# Minibinder mutations against a Sporomusaceae hemerythrin-like protein

The target is the hemerythrin-like metal-binding protein from Sporomusaceae.

Target sequence: MAFFKWDEAYSTNVQEFDNDHKKLIDLFNGVYKQVFECEDLEEERALTHQTLVELLEYVKYHFTAEEELMIKFNFPQYVEHKKEHEYYIQEVNKFLEQHNEGVVALSFPTFMFLKEWITKHIMVRDKSYGKFFNDSGIN

Starting binder sequence: SILDFLENFSEEGAEEGEMDFFYKLRNYKEPITMDDIISYLKVIKRKYDSGEISKRTARHLVQTVYYIALKRGHPKEEADEAVERYANIQ

Predicted structure:
């Protein structure tokens, strides 16, 4: 069973960004199963770290692409949208700094938080830009 | 309740159950005290010790409880002590 499933309700009606979101989902699924099934604490922490680094790199790429298009077409909610992007990057960095601390690995709740947040962000914020970009000739 | 969810938790369907538990705690609208945290940890430990749930499942449930304690503003020292004392999963 996939940890993170694409749902057509996630579509922004902007093909490039839907493809980016599908790639994010693939990233979550590609390494989550390995982390989820680890029995060794040190291996779990190492895989979690690797996954968070990969996620951070891809998320920065994807958010930059969205923000550049928002600026180009003067999207009215750009500032609010960018603040959510900055929050997510901040949270991923916080997890990178903290996941090896304490008496337990934080692998499972970290991936759950990140999955829940990005799903909500897509459904609430990214879908709102779809109509705007479509009206500007972007599909 | 959260304790009822944990008491009825079984290894069959554990992956979905672990996600449901995460959402139940994240969406819980009332305060979650350290006494509540400790009670959750005790149920998880009991189920693990009895073989009712696997080590992997117990670890993920404990991780979720620990994460929620920190998210709700409890000091890390208190959360660490609670896990070490009540839910040290071997």
């Amino acid at each position: 069973m996939a940890f993170f499933k694409w749902d057509e309700a996630y579509s922004t009606n902007v093909q490039e960004f839907d493809n980016d979101h599908k790639k994010l989902i693939d990233l979550f699924n590609g390494v989550y199963k390995q982390v989820f099934e680890c029995e060794d604490l040190e291996e779990e922490r190492a895989l979690t770290h690797q996954t968070l680094v990969e996620l951070l790199e891809y998320v920065k790429y994807h958010f930059t692409a969205e923000e550049e298009l928002m600026i180009k077409f003067n999207f009215p909610q750009y500032v609010e949208h960018k603040k959510e992007h900055e929050y997510y990057i901040q949270e991923v960095n916080k997890f990178l700094e903290q996941h090896n601390e304490g008496v337990v690995a934080l692998s499972f709740p970290t991936f759950m938080f990140l999955k829940e947040w990005i799903t909500k962000h897509i459904m609430v914020r990214d879908k709102s830009y779809g109509k705007f970009f479509n009206d500007s000739g972007i599909n | 309740s959260i304790l009822d969810f944990l008491e009825n938790f079984s290894e069959e369907g554990a992956e979905e159950g672990e996600m449901d538990f995460f959402y139940k705690l994240r969406n819980y609208k009332e305060p979650i005290t350290m006494d509540d945290i400790i009670s959750y940890l005790k149920v998880i430990k009991r189920k693990y010790d009895s073989g009712e749930i696997s080590k992997r499942t117990a670890r993920h449930l404990v991780q979720t409880v620990y994460y929620i304690a920190l998210k709700r503003g409890h000091p890390k020292e208190e959360a660490d002590e609670a896990v070490e004392r009540y839910a040290n999963i071997q």

All structures and binding effects described here are computed predictions, not experimental measurements.

## Mutant 1

In the starting binder, the first parent, mutating glutamate 18 to leucine and arginine 26 to lysine has a neutral predicted effect. Both helix 2 positions keep their roles: Leu18 rests against the target's Phe36 and Phe108, and Lys26 retains the salt bridge to target Glu116, though near the like-charged Lys120. The parent stays.

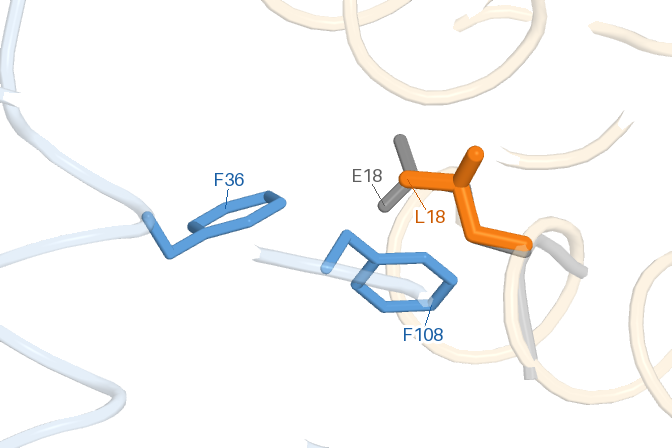
Glutamate 18 to leucine beside target Phe36 and Phe108, with the old side chain gray, the new one orange and target residues blue. Dashes in these pictures mark polar contacts in a single prediction; the text follows the consensus of the predictions, so the two can differ.

## Mutant 2

For tyrosine 23 to glutamate with asparagine 27 to glycine, the predicted effect is strongly negative. In the parent, Tyr23 covers target Met112 and Glu116, while Asn27 only grazes Glu116. The mutant cannot be placed reliably and is dropped. Glycine may loosen helix 2, but the two mutations cannot be separated.

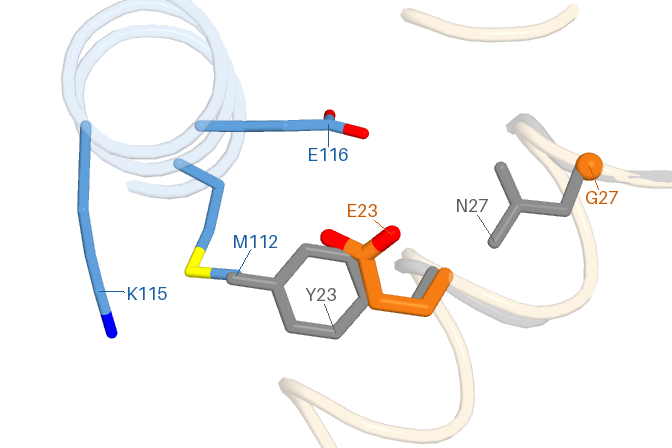
Tyrosine 23 to glutamate and asparagine 27 to glycine, overlaid on the parent's pose near target Met112, Lys115 and Glu116.

## Mutant 3

Phenylalanine 22 to isoleucine and tyrosine 66 to methionine have a large negative predicted effect. The parent's Phe22 lies on a hydrophobic target patch of Pro109, Met112 and Phe113, and its Tyr66, in helix 4, meets target Val104 and Leu106. No dependable binding mode emerges, perhaps because isoleucine cannot cover the patch as a phenyl ring does. Neither mutation is kept.

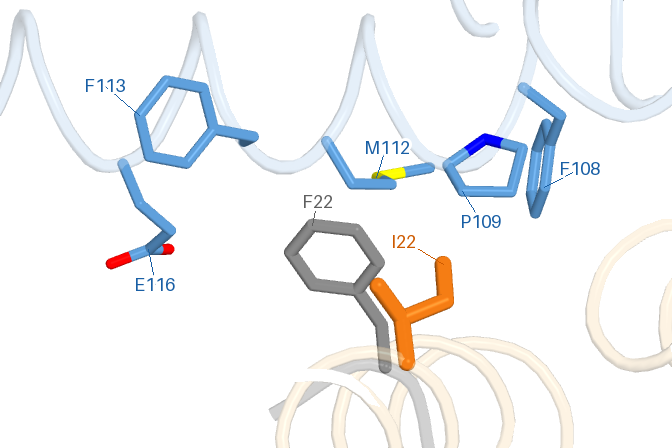
Phenylalanine 22 to isoleucine, facing target Pro109, Met112 and Phe113.

## Mutant 4

The predicted effect of arginine 59 to lysine with tyrosine 66 to leucine is strongly negative, so the parent stands. Its Arg59, in helix 4, hydrogen-bonds to the target's Glu39 backbone and forms a salt bridge with Glu44. Lysine may struggle to do both, or leucine may fit target Val104 and Leu106 poorly; the mutant's placement is too uncertain to tell.

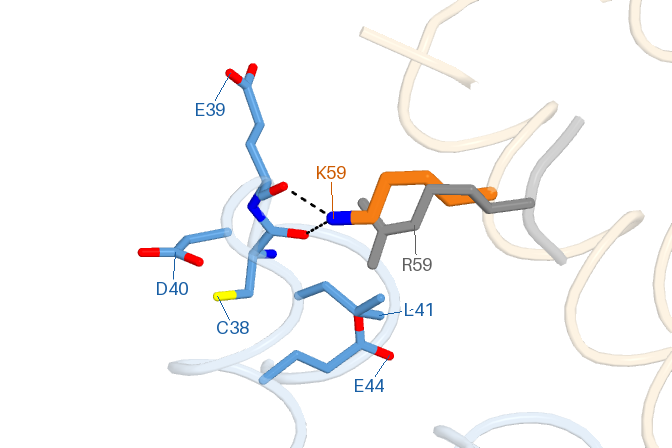
Arginine 59 to lysine near target Cys38, Glu39 and Glu44.

## Mutant 5

Combining phenylalanine 22 to histidine with glutamine 63 to glutamate gives a sharply negative predicted effect. The parent's Gln63, in helix 4, hydrogen-bonds to target Glu44, Ser107 and the backbone of Ala105 and Phe108. Glutamate lacks the amide donor and could repel Glu44, while histidine brings polarity to the hydrophobic patch. Either might explain why this discarded mutant finds no clear pose.

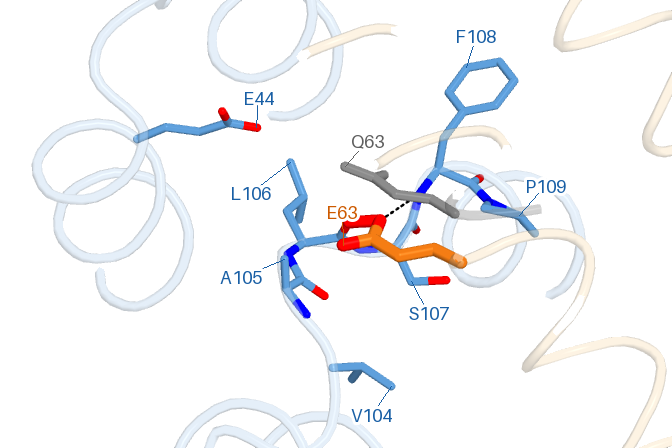
Glutamine 63 to glutamate among target Glu44, Ala105, Ser107 and Phe108.

## Mutant 6

With phenylalanine 22 to leucine and histidine 60 to phenylalanine, the predicted effect is again strongly negative, and both are dropped. The parent's His60, in helix 4, sits against target Phe36 and Phe108. Both replacements are nonpolar, yet the modelled complex is unreliable, suggesting that hydrophobicity alone is insufficient at one or both sites.

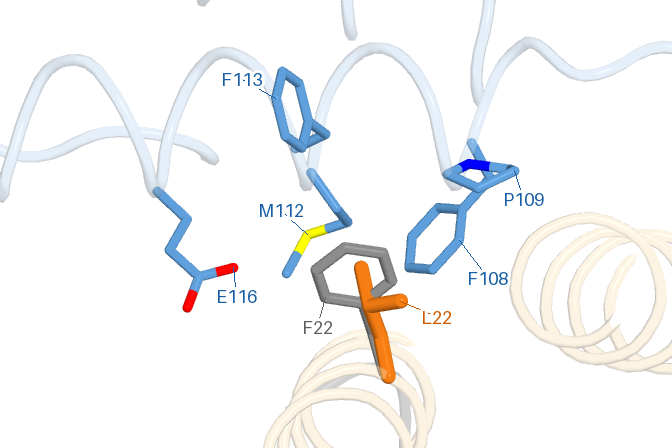
Phenylalanine 22 to leucine, superimposed on the parent's pose by target Pro109, Met112 and Phe113.

## Mutant 7

Mutating tyrosine 66 to histidine and lysine 76 to asparagine has a negative predicted effect. Neither new residue holds a consistent target contact. Lys76, in helix 5, only brushes target Glu101 and Gly102 in the parent, so losing tyrosine's packing on target Val104 and Leu106 seems the likelier cause. The parent is unchanged.

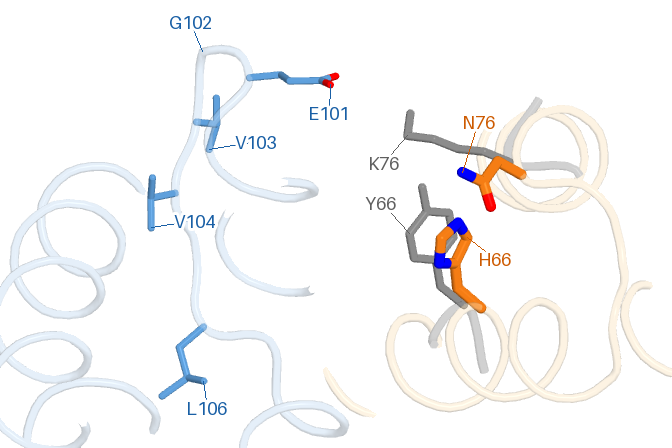
Tyrosine 66 to histidine and lysine 76 to asparagine along target Glu101, Gly102, Val104 and Leu106.

## Mutant 8

Glutamate 18 to leucine with tyrosine 67 to tryptophan has a positive predicted effect, and this mutant becomes the parent. Leu18 keeps target Phe108 but loses Phe36. In helix 4, Trp67 touches only target Pro109, whereas tyrosine also reaches Phe95 and Phe113. These local contacts do not explain the gain, though new hydrogen bonds from binder Lys76 and Asp80 to the target backbone at Glu101 and Val103 may contribute.

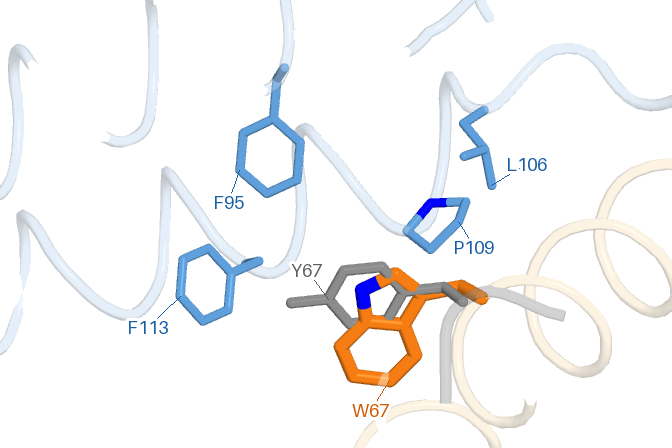
Tyrosine 67 to tryptophan beside target Phe95, Pro109 and Phe113.

## Mutant 9

For arginine 56 to glycine and valine 62 to glutamate, both in helix 4, the predicted effect is negative. Arg56 leans on target Phe36 and Glu37, whereas glycine scarcely reaches Phe36 and may weaken the helix. Glu62 gains packing on target Val104, but binder Gln63 loses it, and binder Phe22 leaves target Phe113. Neither mutation carries forward.

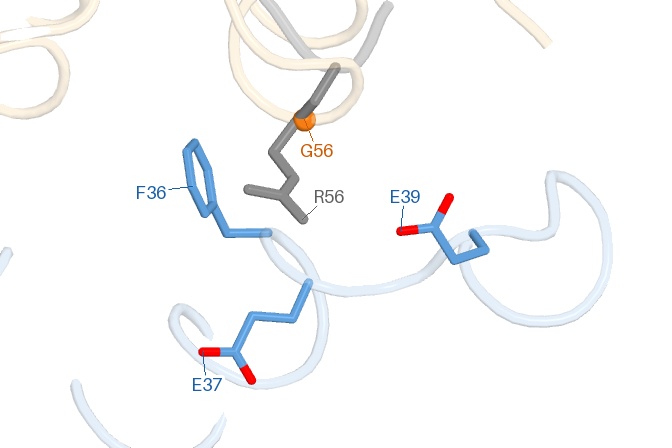
Arginine 56 to glycine next to target Phe36, Glu37 and Glu39.

## Mutant 10

The predicted effect of tyrosine 23 to aspartate with arginine 26 to lysine is positive, and both join the parent. Lys26 preserves the salt bridge to target Glu116, which binder Phe22 now also touches. Asp23 gives up tyrosine's packing and puts a like charge near Glu116, so the contacts do not readily account for the improvement.

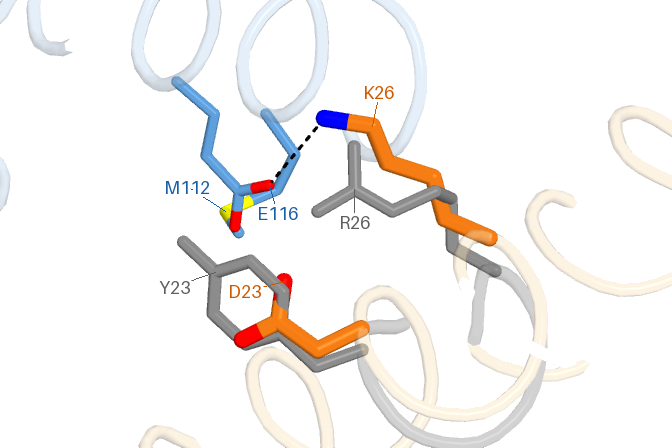
Tyrosine 23 to aspartate and arginine 26 to lysine opposite target Met112 and Glu116.

## Mutant 11

Glutamate 15 to methionine and tyrosine 66 to methionine together have a positive predicted effect, making this the new parent. Glu15, in helix 2, hardly reaches target Met1, while Met15 nestles against Met1, Tyr32 and Phe108. Met66 maintains contact with target Val104 and Leu106, and binder Gln63 now meets Leu106 too. Added nonpolar burial plausibly helps, although neither mutation is tested alone.

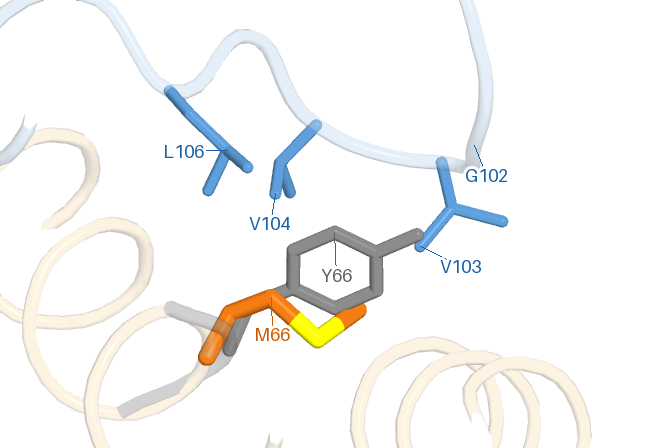
Tyrosine 66 to methionine by target Val104 and Leu106.

## Mutant 12

Changing phenylalanine 22 to alanine and glutamate 84 to serine produces a large negative predicted effect. Ala22 has no stable hold on the target patch around Pro109, Met112 and Phe113, and Ser84, in helix 5, keeps little of glutamate's contact with target Val103. The shorter side chains probably leave these surfaces uncovered. The parent is retained.

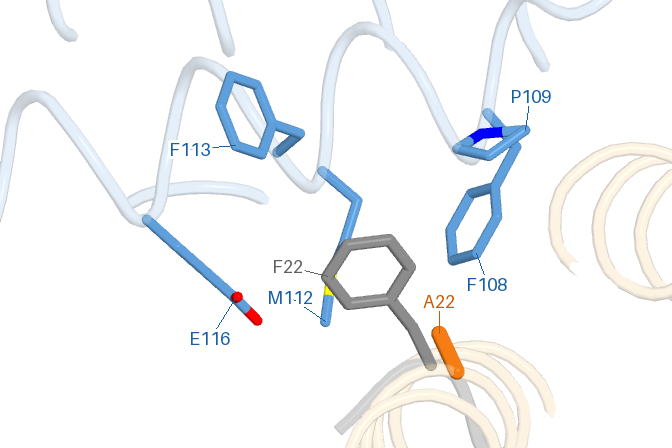
Phenylalanine 22 to alanine across from target Pro109, Met112, Phe113 and Glu116.

## Mutant 13

With tryptophan 67 to isoleucine and glutamate 84 to valine, the predicted effect is negative, and the pair is set aside. Ile67 adds target Phe95 and Phe113 to the Pro109 contact, and Val84 still meets target Val103. Binder Gln63 loses target Leu106, but other contacts form, leaving no clear explanation.

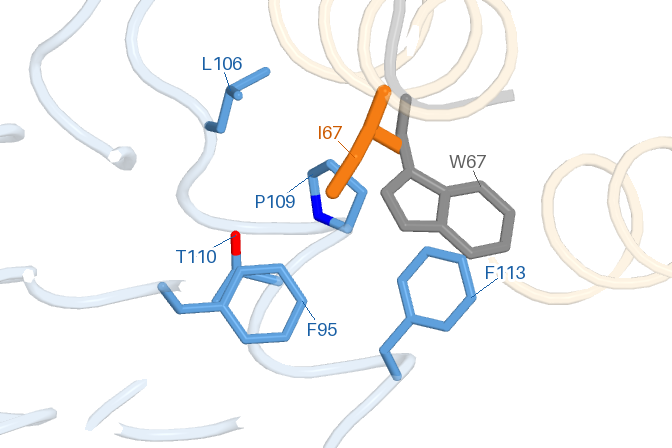
Tryptophan 67 to isoleucine near target Phe95, Pro109 and Phe113.

## Mutant 14

Lysine 26 to threonine with aspartate 80 to methionine is neutral in its predicted effect, so the parent stays. Thr26 loses the salt bridge to target Glu116, and Met80 trades packing on target Gly102 and Val103 for a glancing contact with Val104. These interactions may be dispensable, or offset by gains such as binder Trp67 reaching target Phe113.

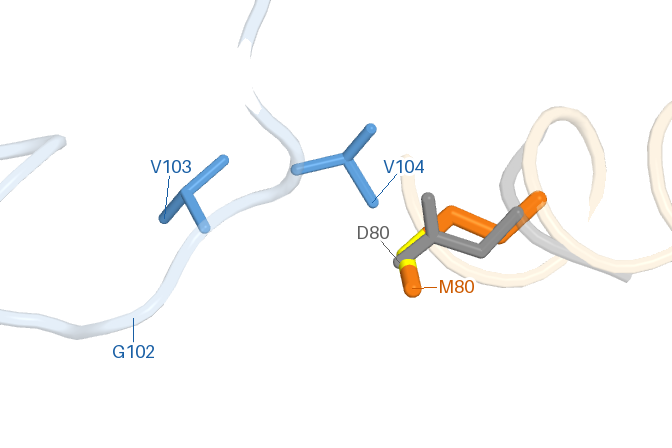
Aspartate 80 to methionine alongside target Gly102, Val103 and Val104.

## Mutant 15

For glutamine 63 to asparagine with leucine 70 to tyrosine, the predicted effect is negative. Asn63 still touches target Leu106 and Pro109 but loses glutamine's whole hydrogen-bond network, probably because its amide falls short. Tyr70, in helix 4, makes fuller contact with target Leu106 than leucine does, apparently without compensating. Neither is adopted.

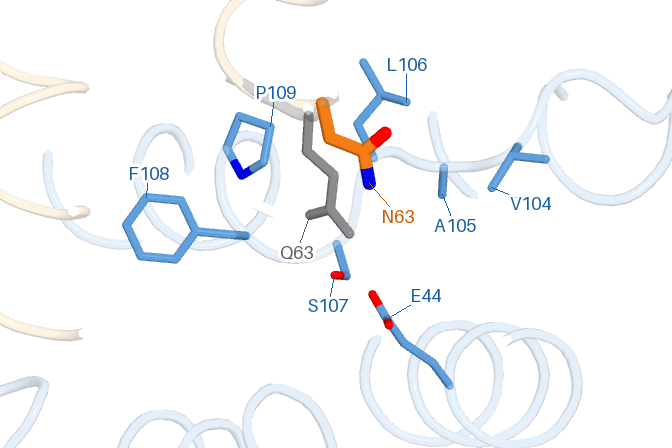
Glutamine 63 to asparagine amid target Glu44, Ala105, Ser107 and Phe108.

## Mutant 16

Mutating lysine 76 to glutamate and aspartate 80 to glutamine has essentially no predicted effect, and the parent remains. Glu76 loses contact with target Glu101, and Gln80 only skims target Gly102 and Val103, where aspartate packs. This part of helix 5 appears to contribute little.

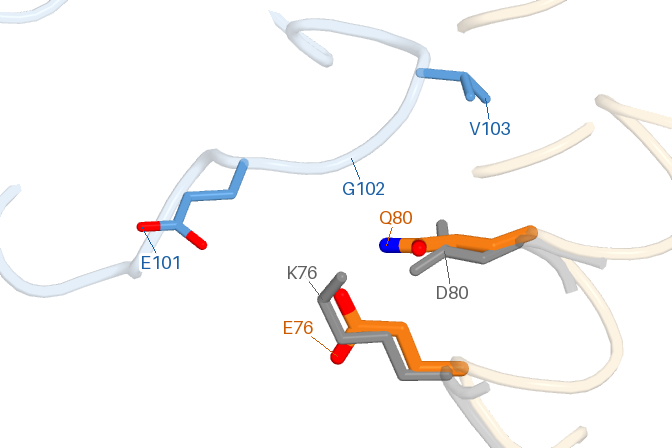
Lysine 76 to glutamate and aspartate 80 to glutamine near target Glu101, Gly102 and Val103.

## Final design and what the predictions favor

Mutant 11 is the best overall, with a confidently modelled interface and far better predicted binding than the start. It carries Met15, Leu18, Asp23, Lys26, Met66 and Trp67.

Final binder sequence: SILDFLENFSEEGAMEGLMDFFDKLKNYKEPITMDDIISYLKVIKRKYDSGEISKRTARHLVQTVMWIALKRGHPKEEADEAVERYANIQ

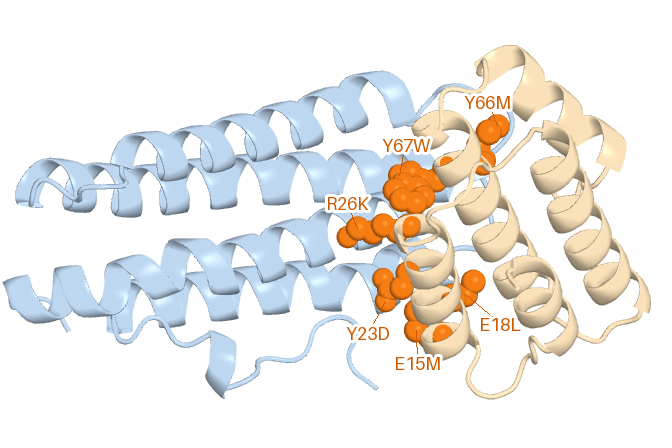
The final complex, with the target pale blue, the binder pale orange and side chains that differ from the start as orange spheres.

The predictions favor an interface carried by binder helices 2 and 4. Its apparent anchors are a phenyl ring at 22, over target Pro109, Met112 and Phe113, and a glutamine at 63, long enough to hydrogen-bond to target Glu44, Ser107 and nearby backbone. Binder Arg59, paired with target Glu44, and binder His60, against target Phe36 and Phe108, also seem worth keeping. All mutations come in pairs, so these assignments are inferences.

Around that core, the favored binder has nonpolar side chains at 15, 18 and 66 and tryptophan at 67, while positions 26, 76 and 80 tolerate change. The predictions argue against replacing Phe22, shortening or charging Gln63, placing histidine at 66, or introducing glycine into the interface helices. Extra contacts alone do not ensure better predicted binding.